Substitutions in a nanobody against a YbaK domain protein

The target is a YbaK/aminoacyl-tRNA synthetase-associated domain-containing protein from Bacillota.

Target sequence: MYIDPVCHTGRPSDQRIPQEEAVYDKLEELGIEFARVDHDHADTMEDCLKIESILGAKICKNLFLCNRQQTEFYLLMMPGDKPFKTKFLSAQLGCSRLSFADENHMRDYLSTIPGSVSALELLFDKENKVRLVIDRDLMNDEYISGHPGISTSTIRLKKEDLLKYVQAVGHEPTYIDLPDPRTMEE

Starting nanobody, numbered sequentially along its chain: QVQLVESGGGLVQAGASLRLSCAASGSITFDDEFIMGWYRQAPGKQRELVAAIDSEDDSTNYADSVKGRFTISRDRAKNMVYLQMNSLKPEDTAVYYCNFQRLFFYSMKDSWGQGTQVTVSS

Predicted complex (target, then binder):
Amino acid sequence: MYIDPVCHTGRPSDQRIPQEEAVYDKLEELGIEFARVDHDHADTMEDCLKIESILGAKICKNLFLCNRQQTEFYLLMMPGDKPFKTKFLSAQLGCSRLSFADENHMRDYLSTIPGSVSALELLFDKENKVRLVIDRDLMNDEYISGHPGISTSTIRLKKEDLLKYVQAVGHEPTYIDLPDPRTMEE
Amino acid sequence: QVQLVESGGGLVQAGASLRLSCAASGSITFDDEFIMGWYRQAPGKQRELVAAIDSEDDSTNYADSVKGRFTISRDRAKNMVYLQMNSLKPEDTAVYYCNFQRLFFYSMKDSWGQGTQVTVSS
């Protein structure tokens, strides 16, 4: 797997796919500064740790979920190193057990595919079909990472700028406090 | 990377049974919940979910068209997932794909098998 060893400032000079260009257009419109690493699709934890090292930020989990009737959809952002269990999320949201949403809804609502999802793709959710949910522990970091419409680039931006971005594209986050199973010894 | 190998497909008469098997191998160490399942694709149609099983409690999800006829199960020790297909109908004819959905560090990641053909003649 190839990873560009250079962490770039801002959007690339070469032309990218329409989804990637749209994210960069929105970031520039909002005056949001970001750093960027280009890479092949990451397939291992070692790959992700290398990207984090070059980028200077931790990569968070971005999970696309729905209820069993497939009528309510959620994008969860949480710390990358915290184990995820659907029961904890369902309990915090006060709803029945959630499951991972399918690839068709991901394409329909977020214009993306598995492995490319982040809060930045909420730009494409024009009908507000997807509810943004943030684990508060993620807000302890100064920087948050995301994919700019494609899995082969990762960007880093300040947490306040991510909140500015998602609000500007019509999504108010719901904050939750997911328990960390590794610390639930009692 | 997880590798998936399907087996058990074939040509059968309507009303017959088949059992599909999927062997998962590779780096399979997970702190996170994962889902294994079967999808199918008939010629000219989109790939559709057939059955899925959740790693946390073995809870299952079935397409309406197969409920009561198909059963998904797994063998945790051998990293195998099975699809028992009873009362097969011609409309069940498709390529059946094993699927493994896991959280990969920061996002969900799918792994797919090469598929196994199931043909049900009337």

All structures and binding effects described here are predicted by computer, not measured in a laboratory.

The first candidate changes L to F at position 103, in the nanobody's CDR3 loop. Predicted affinity is about the same, so the starting design remains the template, the best design so far. Leucine rests against the target's hydrophobic L63, F84 and F100. Phenylalanine keeps L63 and F84 but loses F100, so the ring seems tolerated without offering an advantage.

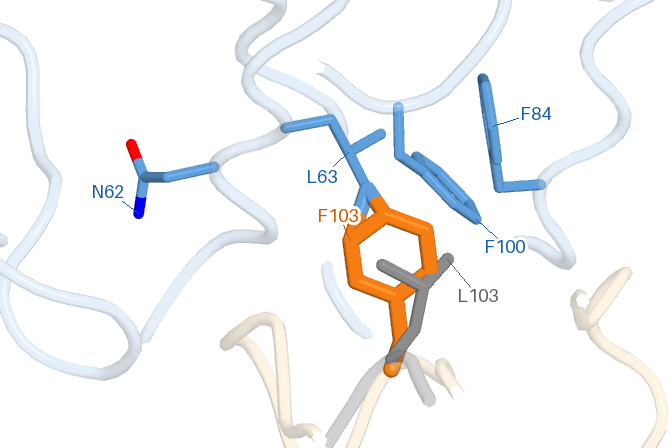
L to F at position 103 near target L63, F84 and F100, with the old side chain gray, the new one orange and target residues blue. Here and below, any dashes link polar atoms that lie close in one sampled model; the discussion ignores those that don't recur across predictions.

Changing D to E at position 57, in CDR2, leaves the ranking essentially level, and the template stays. Both acids form a salt bridge with the target's R97, which apparently accepts either side chain length.

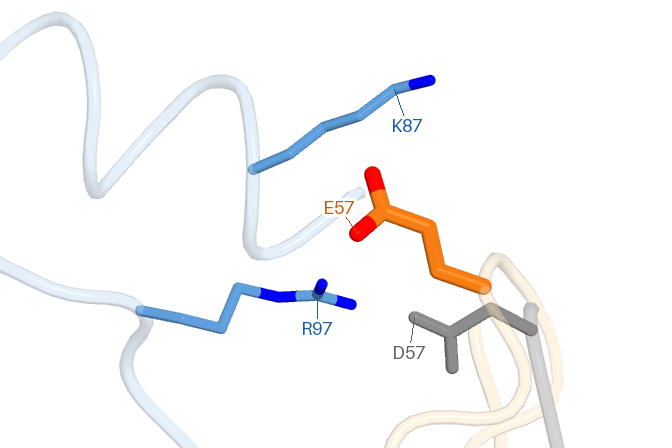
D to E at position 57, with target K87 and R97.

Next comes I to E at position 35, in CDR1. The modelled interface improves, and this candidate becomes the template. Isoleucine touches the target's F100, while glutamate also reaches S99, a polar neighbor that may suit it better. Nanobody D32 and E33 settle against target F84 as L103 loses touch with it, so the benefit may involve a wider adjustment.

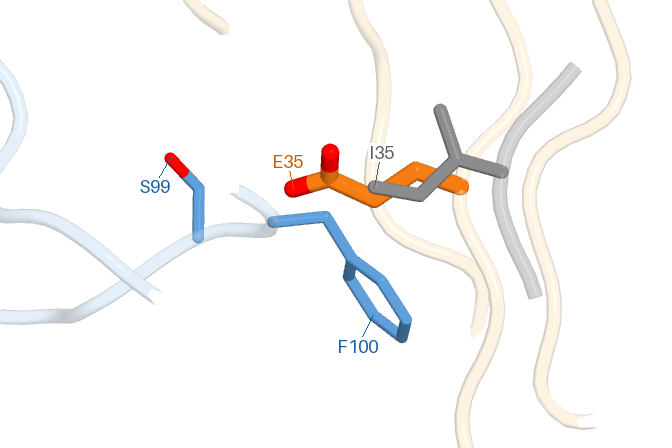
I to E at position 35, with target S99 and F100.

One candidate combines D to E at position 31, E to L at position 33 and F to V at position 104. It ranks far worse and is dropped. In the template, D31 and E33 hold the target's stretch from P83 to T86, E33 also pairs with target R97, and F104 lies against target D43. The candidate has no reliable bound structure to compare. Leucine cannot supply glutamate's salt bridge or side chain hydrogen bonds, but no single substitution can be blamed.

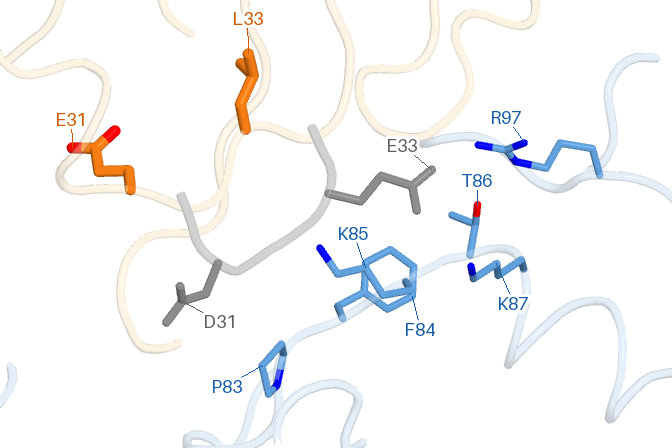
E to L at position 33 and D to E at position 31, overlaid on the template's pose, with target P83 through K87 and R97.

Another brings together D to Y at position 32, F to I at position 105 and D to H at position 110. Predicted affinity falls, so the template is kept. Nanobody D32 makes a salt bridge to target K61 and a hydrogen bond to the F84 backbone, whereas tyrosine finds no stable partner. F105 sits against target M45 and C48, while isoleucine only grazes M45 and K61. Histidine removes a negative charge near target E103, but any relief appears outweighed by the combined losses.

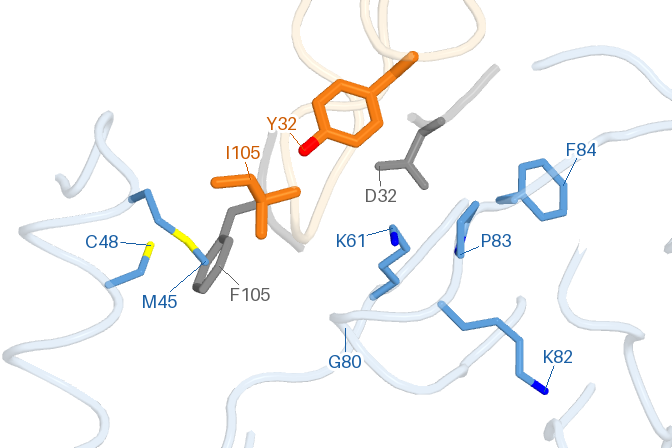
F to I at position 105 and D to Y at position 32, with target M45, C48, K61 and F84.

Substituting E to K at position 56, in CDR2, is predicted to weaken binding sharply, and it is not retained. Glutamate lies against the target's K85 and forms a salt bridge with it. With lysine, the nanobody cannot be placed with confidence. A likely cause is repulsion from a surface that already carries the positive K85, K87 and R97.

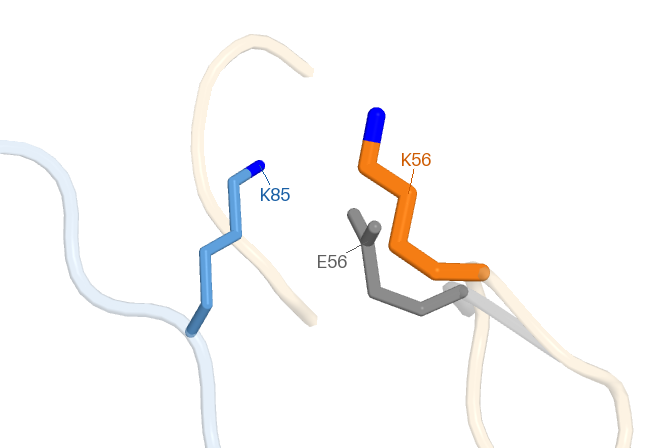
E to K at position 56, with target K85.

With K to Y at position 109, in CDR3, predicted affinity holds steady and the template is unchanged. Lysine has no lasting contact, while tyrosine reaches the target's H41. Nearby, nanobody F105 trades target M45 for H39, A42 and I51, and Y106 loses target C48. The gains and losses may simply cancel.

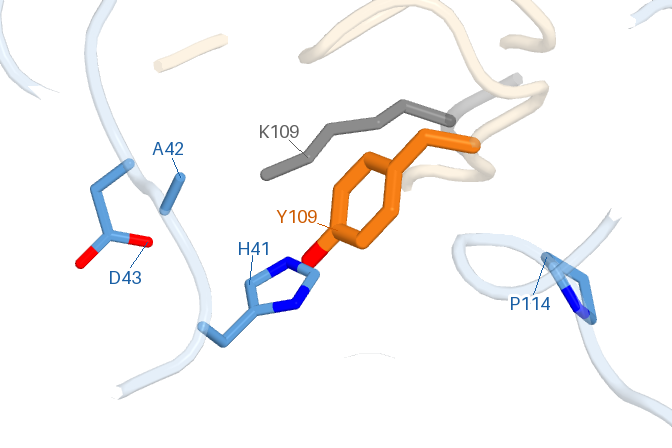
K to Y at position 109, with target H41, A42, D43 and P114.

The candidate with D to Q at position 54, in CDR2, outperforms the template in silico and replaces it. Aspartate forms a salt bridge with the target's R97. Glutamine gives up the charge but lies along R97, hydrogen bonds to it and also bonds to the backbone of target L98. Its longer reach and an amide that both donates and accepts hydrogen bonds probably help, especially as other nanobody acids already pair with R97.

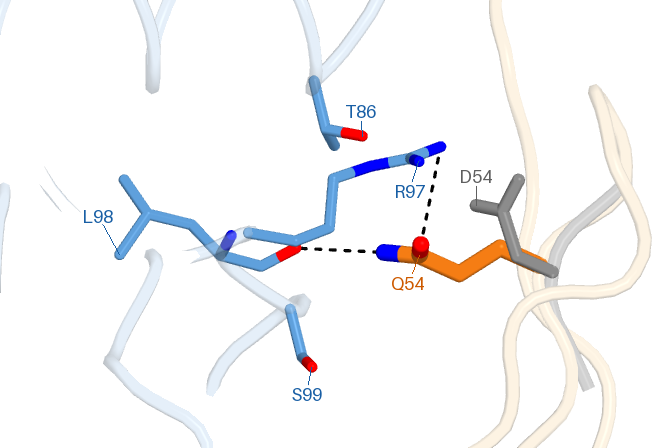
D to Q at position 54, with target T86, R97, L98 and S99.

After D to E at position 32, the modelled interface deteriorates, and aspartate stays. Glutamate preserves the salt bridge to target K61 but loses both the hydrogen bond and the packing with F84. Its neighbors D31 and E33 also lose backbone hydrogen bonds to the target. Charge alone is evidently insufficient, and the extra methylene may push CDR1 out of register.

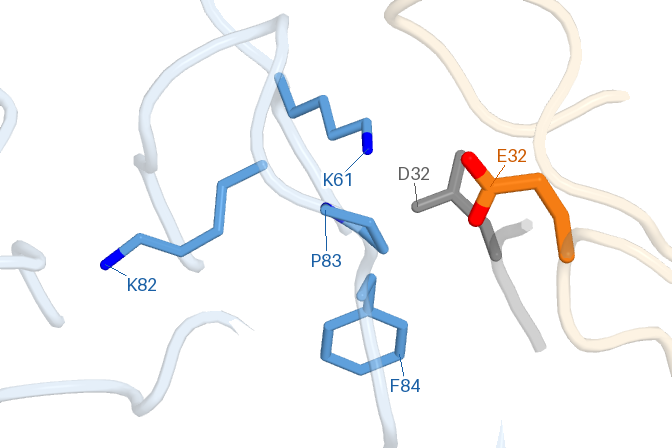
D to E at position 32, with target K61, K82, P83 and F84.

The next candidate carries E to T at position 33, F to L at position 104 and S to Q at position 107. Predicted affinity rises, and all three enter the template. Threonine gives up the salt bridge with target R97 but hydrogen bonds to the backbone of F84 and T86. Leucine loses phenylalanine's contacts with target D43 and T44. Glutamine stays against target G115 and adds a hydrogen bond to the V117 backbone. Elsewhere, nanobody E56 swaps its K85 salt bridge for a bond to the target's T86 backbone. Backbone recognition may explain the gain, though the credit belongs to the set.

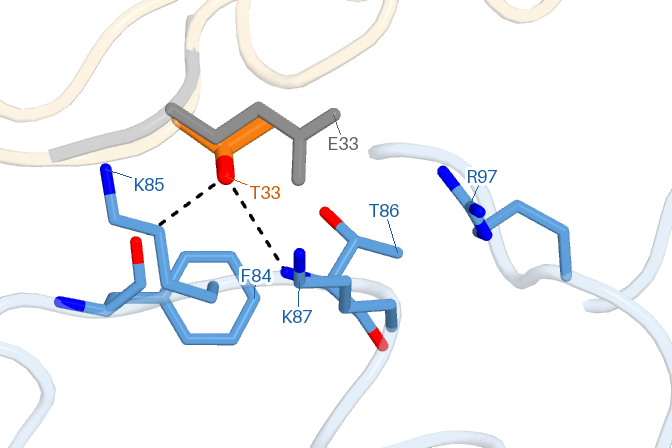
E to T at position 33, with target F84 through K87 and R97.

Changing Y to L at position 106, in CDR3, makes little difference in silico, so tyrosine is kept. Both residues nestle against the target's M45, I59, K61 and G80, although the leucine candidate lacks a backbone hydrogen bond with N62. This suggests that hydrophobic bulk matters more here than the ring or its hydroxyl.

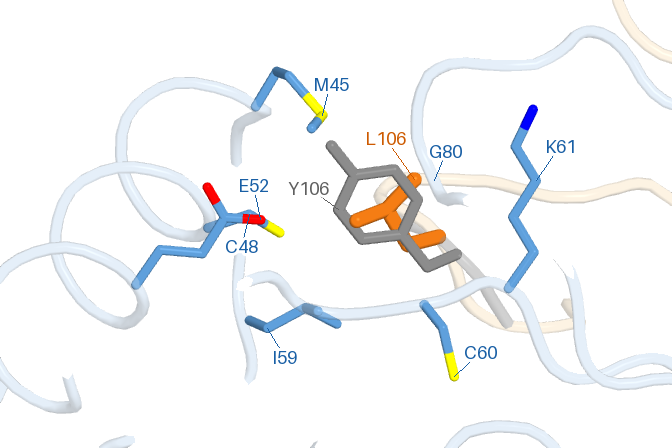
Y to L at position 106, with target M45, I59, K61 and G80.

With D to T at position 32, predicted affinity falls steeply, and the candidate is discarded. Threonine only brushes the target's F84 and K85, losing aspartate's salt bridge to K61 and hydrogen bond to F84. Neighboring T33 loses bonds to the target backbone too. Together with the glutamate result, this suggests that the position needs both a negative charge and a short reach.

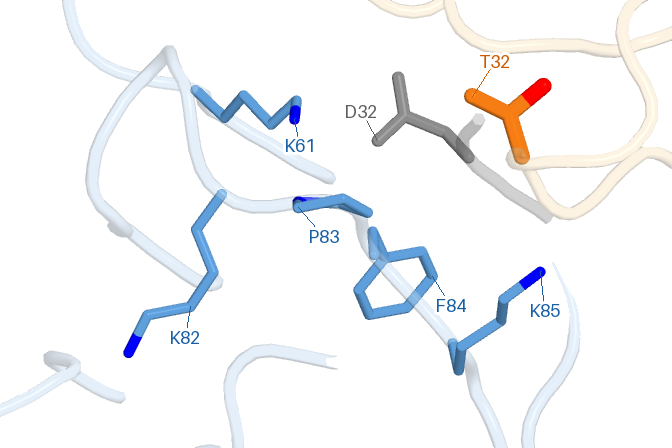
D to T at position 32, with target K61 and K82 through K85.

Combining D to G at position 57, S to T at position 59 and L to A at position 103 gives a candidate that underperforms in silico, and none is carried forward. Glycine removes a salt bridge with target R97, while threonine, like serine, only skims that arginine. Alanine keeps target L63 but no longer reaches K61 or F84. Lost charge and lost bulk are both plausible causes, and this candidate cannot separate them.

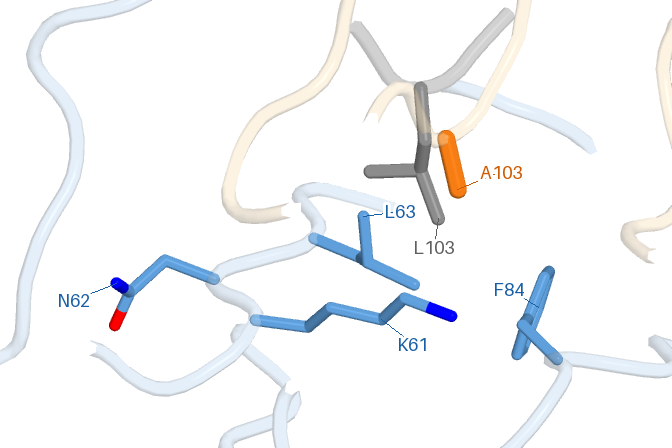
L to A at position 103, with target K61, N62, L63 and F84.

Substituting Q to K at position 101, in CDR3, is predicted to strengthen binding, and the template takes the lysine. Glutamine rests on the target's F100. Lysine keeps that contact and adds a salt bridge to D102, which also gains a hydrogen bond from the nanobody's framework residue Y39. A hydrocarbon stem with a positive tip seems well matched to an aromatic ring beside an acid.

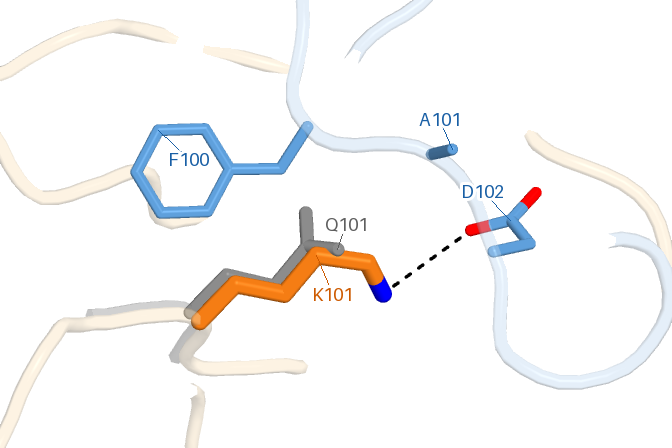
Q to K at position 101, with target F100, A101 and D102.

On this template, K to Y at position 109 is tried again. It ranks worse, so lysine stays. Lysine still has no stable partner, while tyrosine now lies against the target's P114 and G115. Over in CDR1, however, D31 and T33 lose backbone hydrogen bonds to target K85 and F84. The new contact may shift the whole nanobody, which could explain why a previously neutral substitution now carries a cost.

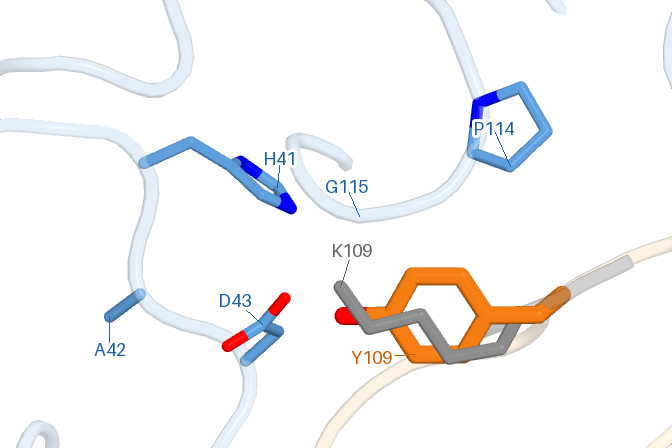
K to Y at position 109, with target H41, D43, P114 and G115.

The best design overall is: QVQLVESGGGLVQAGASLRLSCAASGSITFDDTFEMGWYRQAPGKQRELVAAIQSEDDSTNYADSVKGRFTISRDRAKNMVYLQMNSLKPEDTAVYYCNFKRLLFYQMKDSWGQGTQVTVSS

It ranks far better than the start, and its interface is predicted with confidence. It carries E to T at position 33, I to E at position 35, D to Q at position 54, Q to K at position 101, F to L at position 104 and S to Q at position 107.

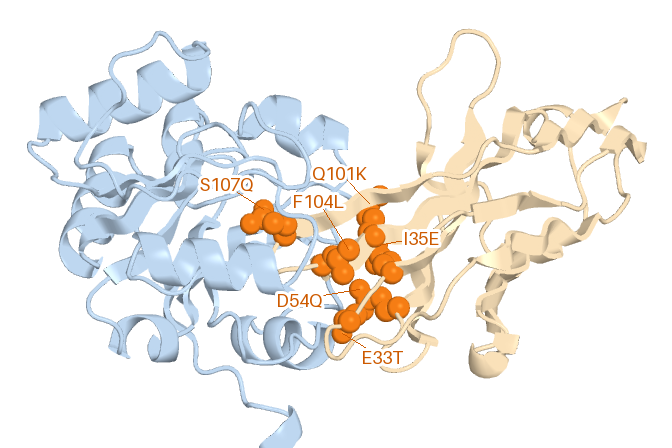
The final complex, with the target pale blue, the nanobody pale orange and side chains that differ from the start as orange spheres.

The predictions favor a nanobody whose positions 31 to 33 lie closely along the target's P83 to K85, with aspartate at 32 pairing with target K61. Beside them, they favor glutamate at 35 near target S99, glutamine at 54 bonding to target R97 and L98, and acids at 56 and probably 57 facing the positive patch. Threonine at 33, leucine at 104 and glutamine at 107 are supported only as a group.

In CDR3, the models favor lysine at 101 for the target's F100 and D102. Sizeable hydrophobic residues at 103, 105, 106 and 108 cover the target around M45, C48, I59, L63 and F64, and either leucine or an aromatic residue serves at 103 and 106. The predictions argue against a positive charge at 56, against lengthening or neutralizing D32, and against contacts gained at the expense of CDR1's hold on the target backbone.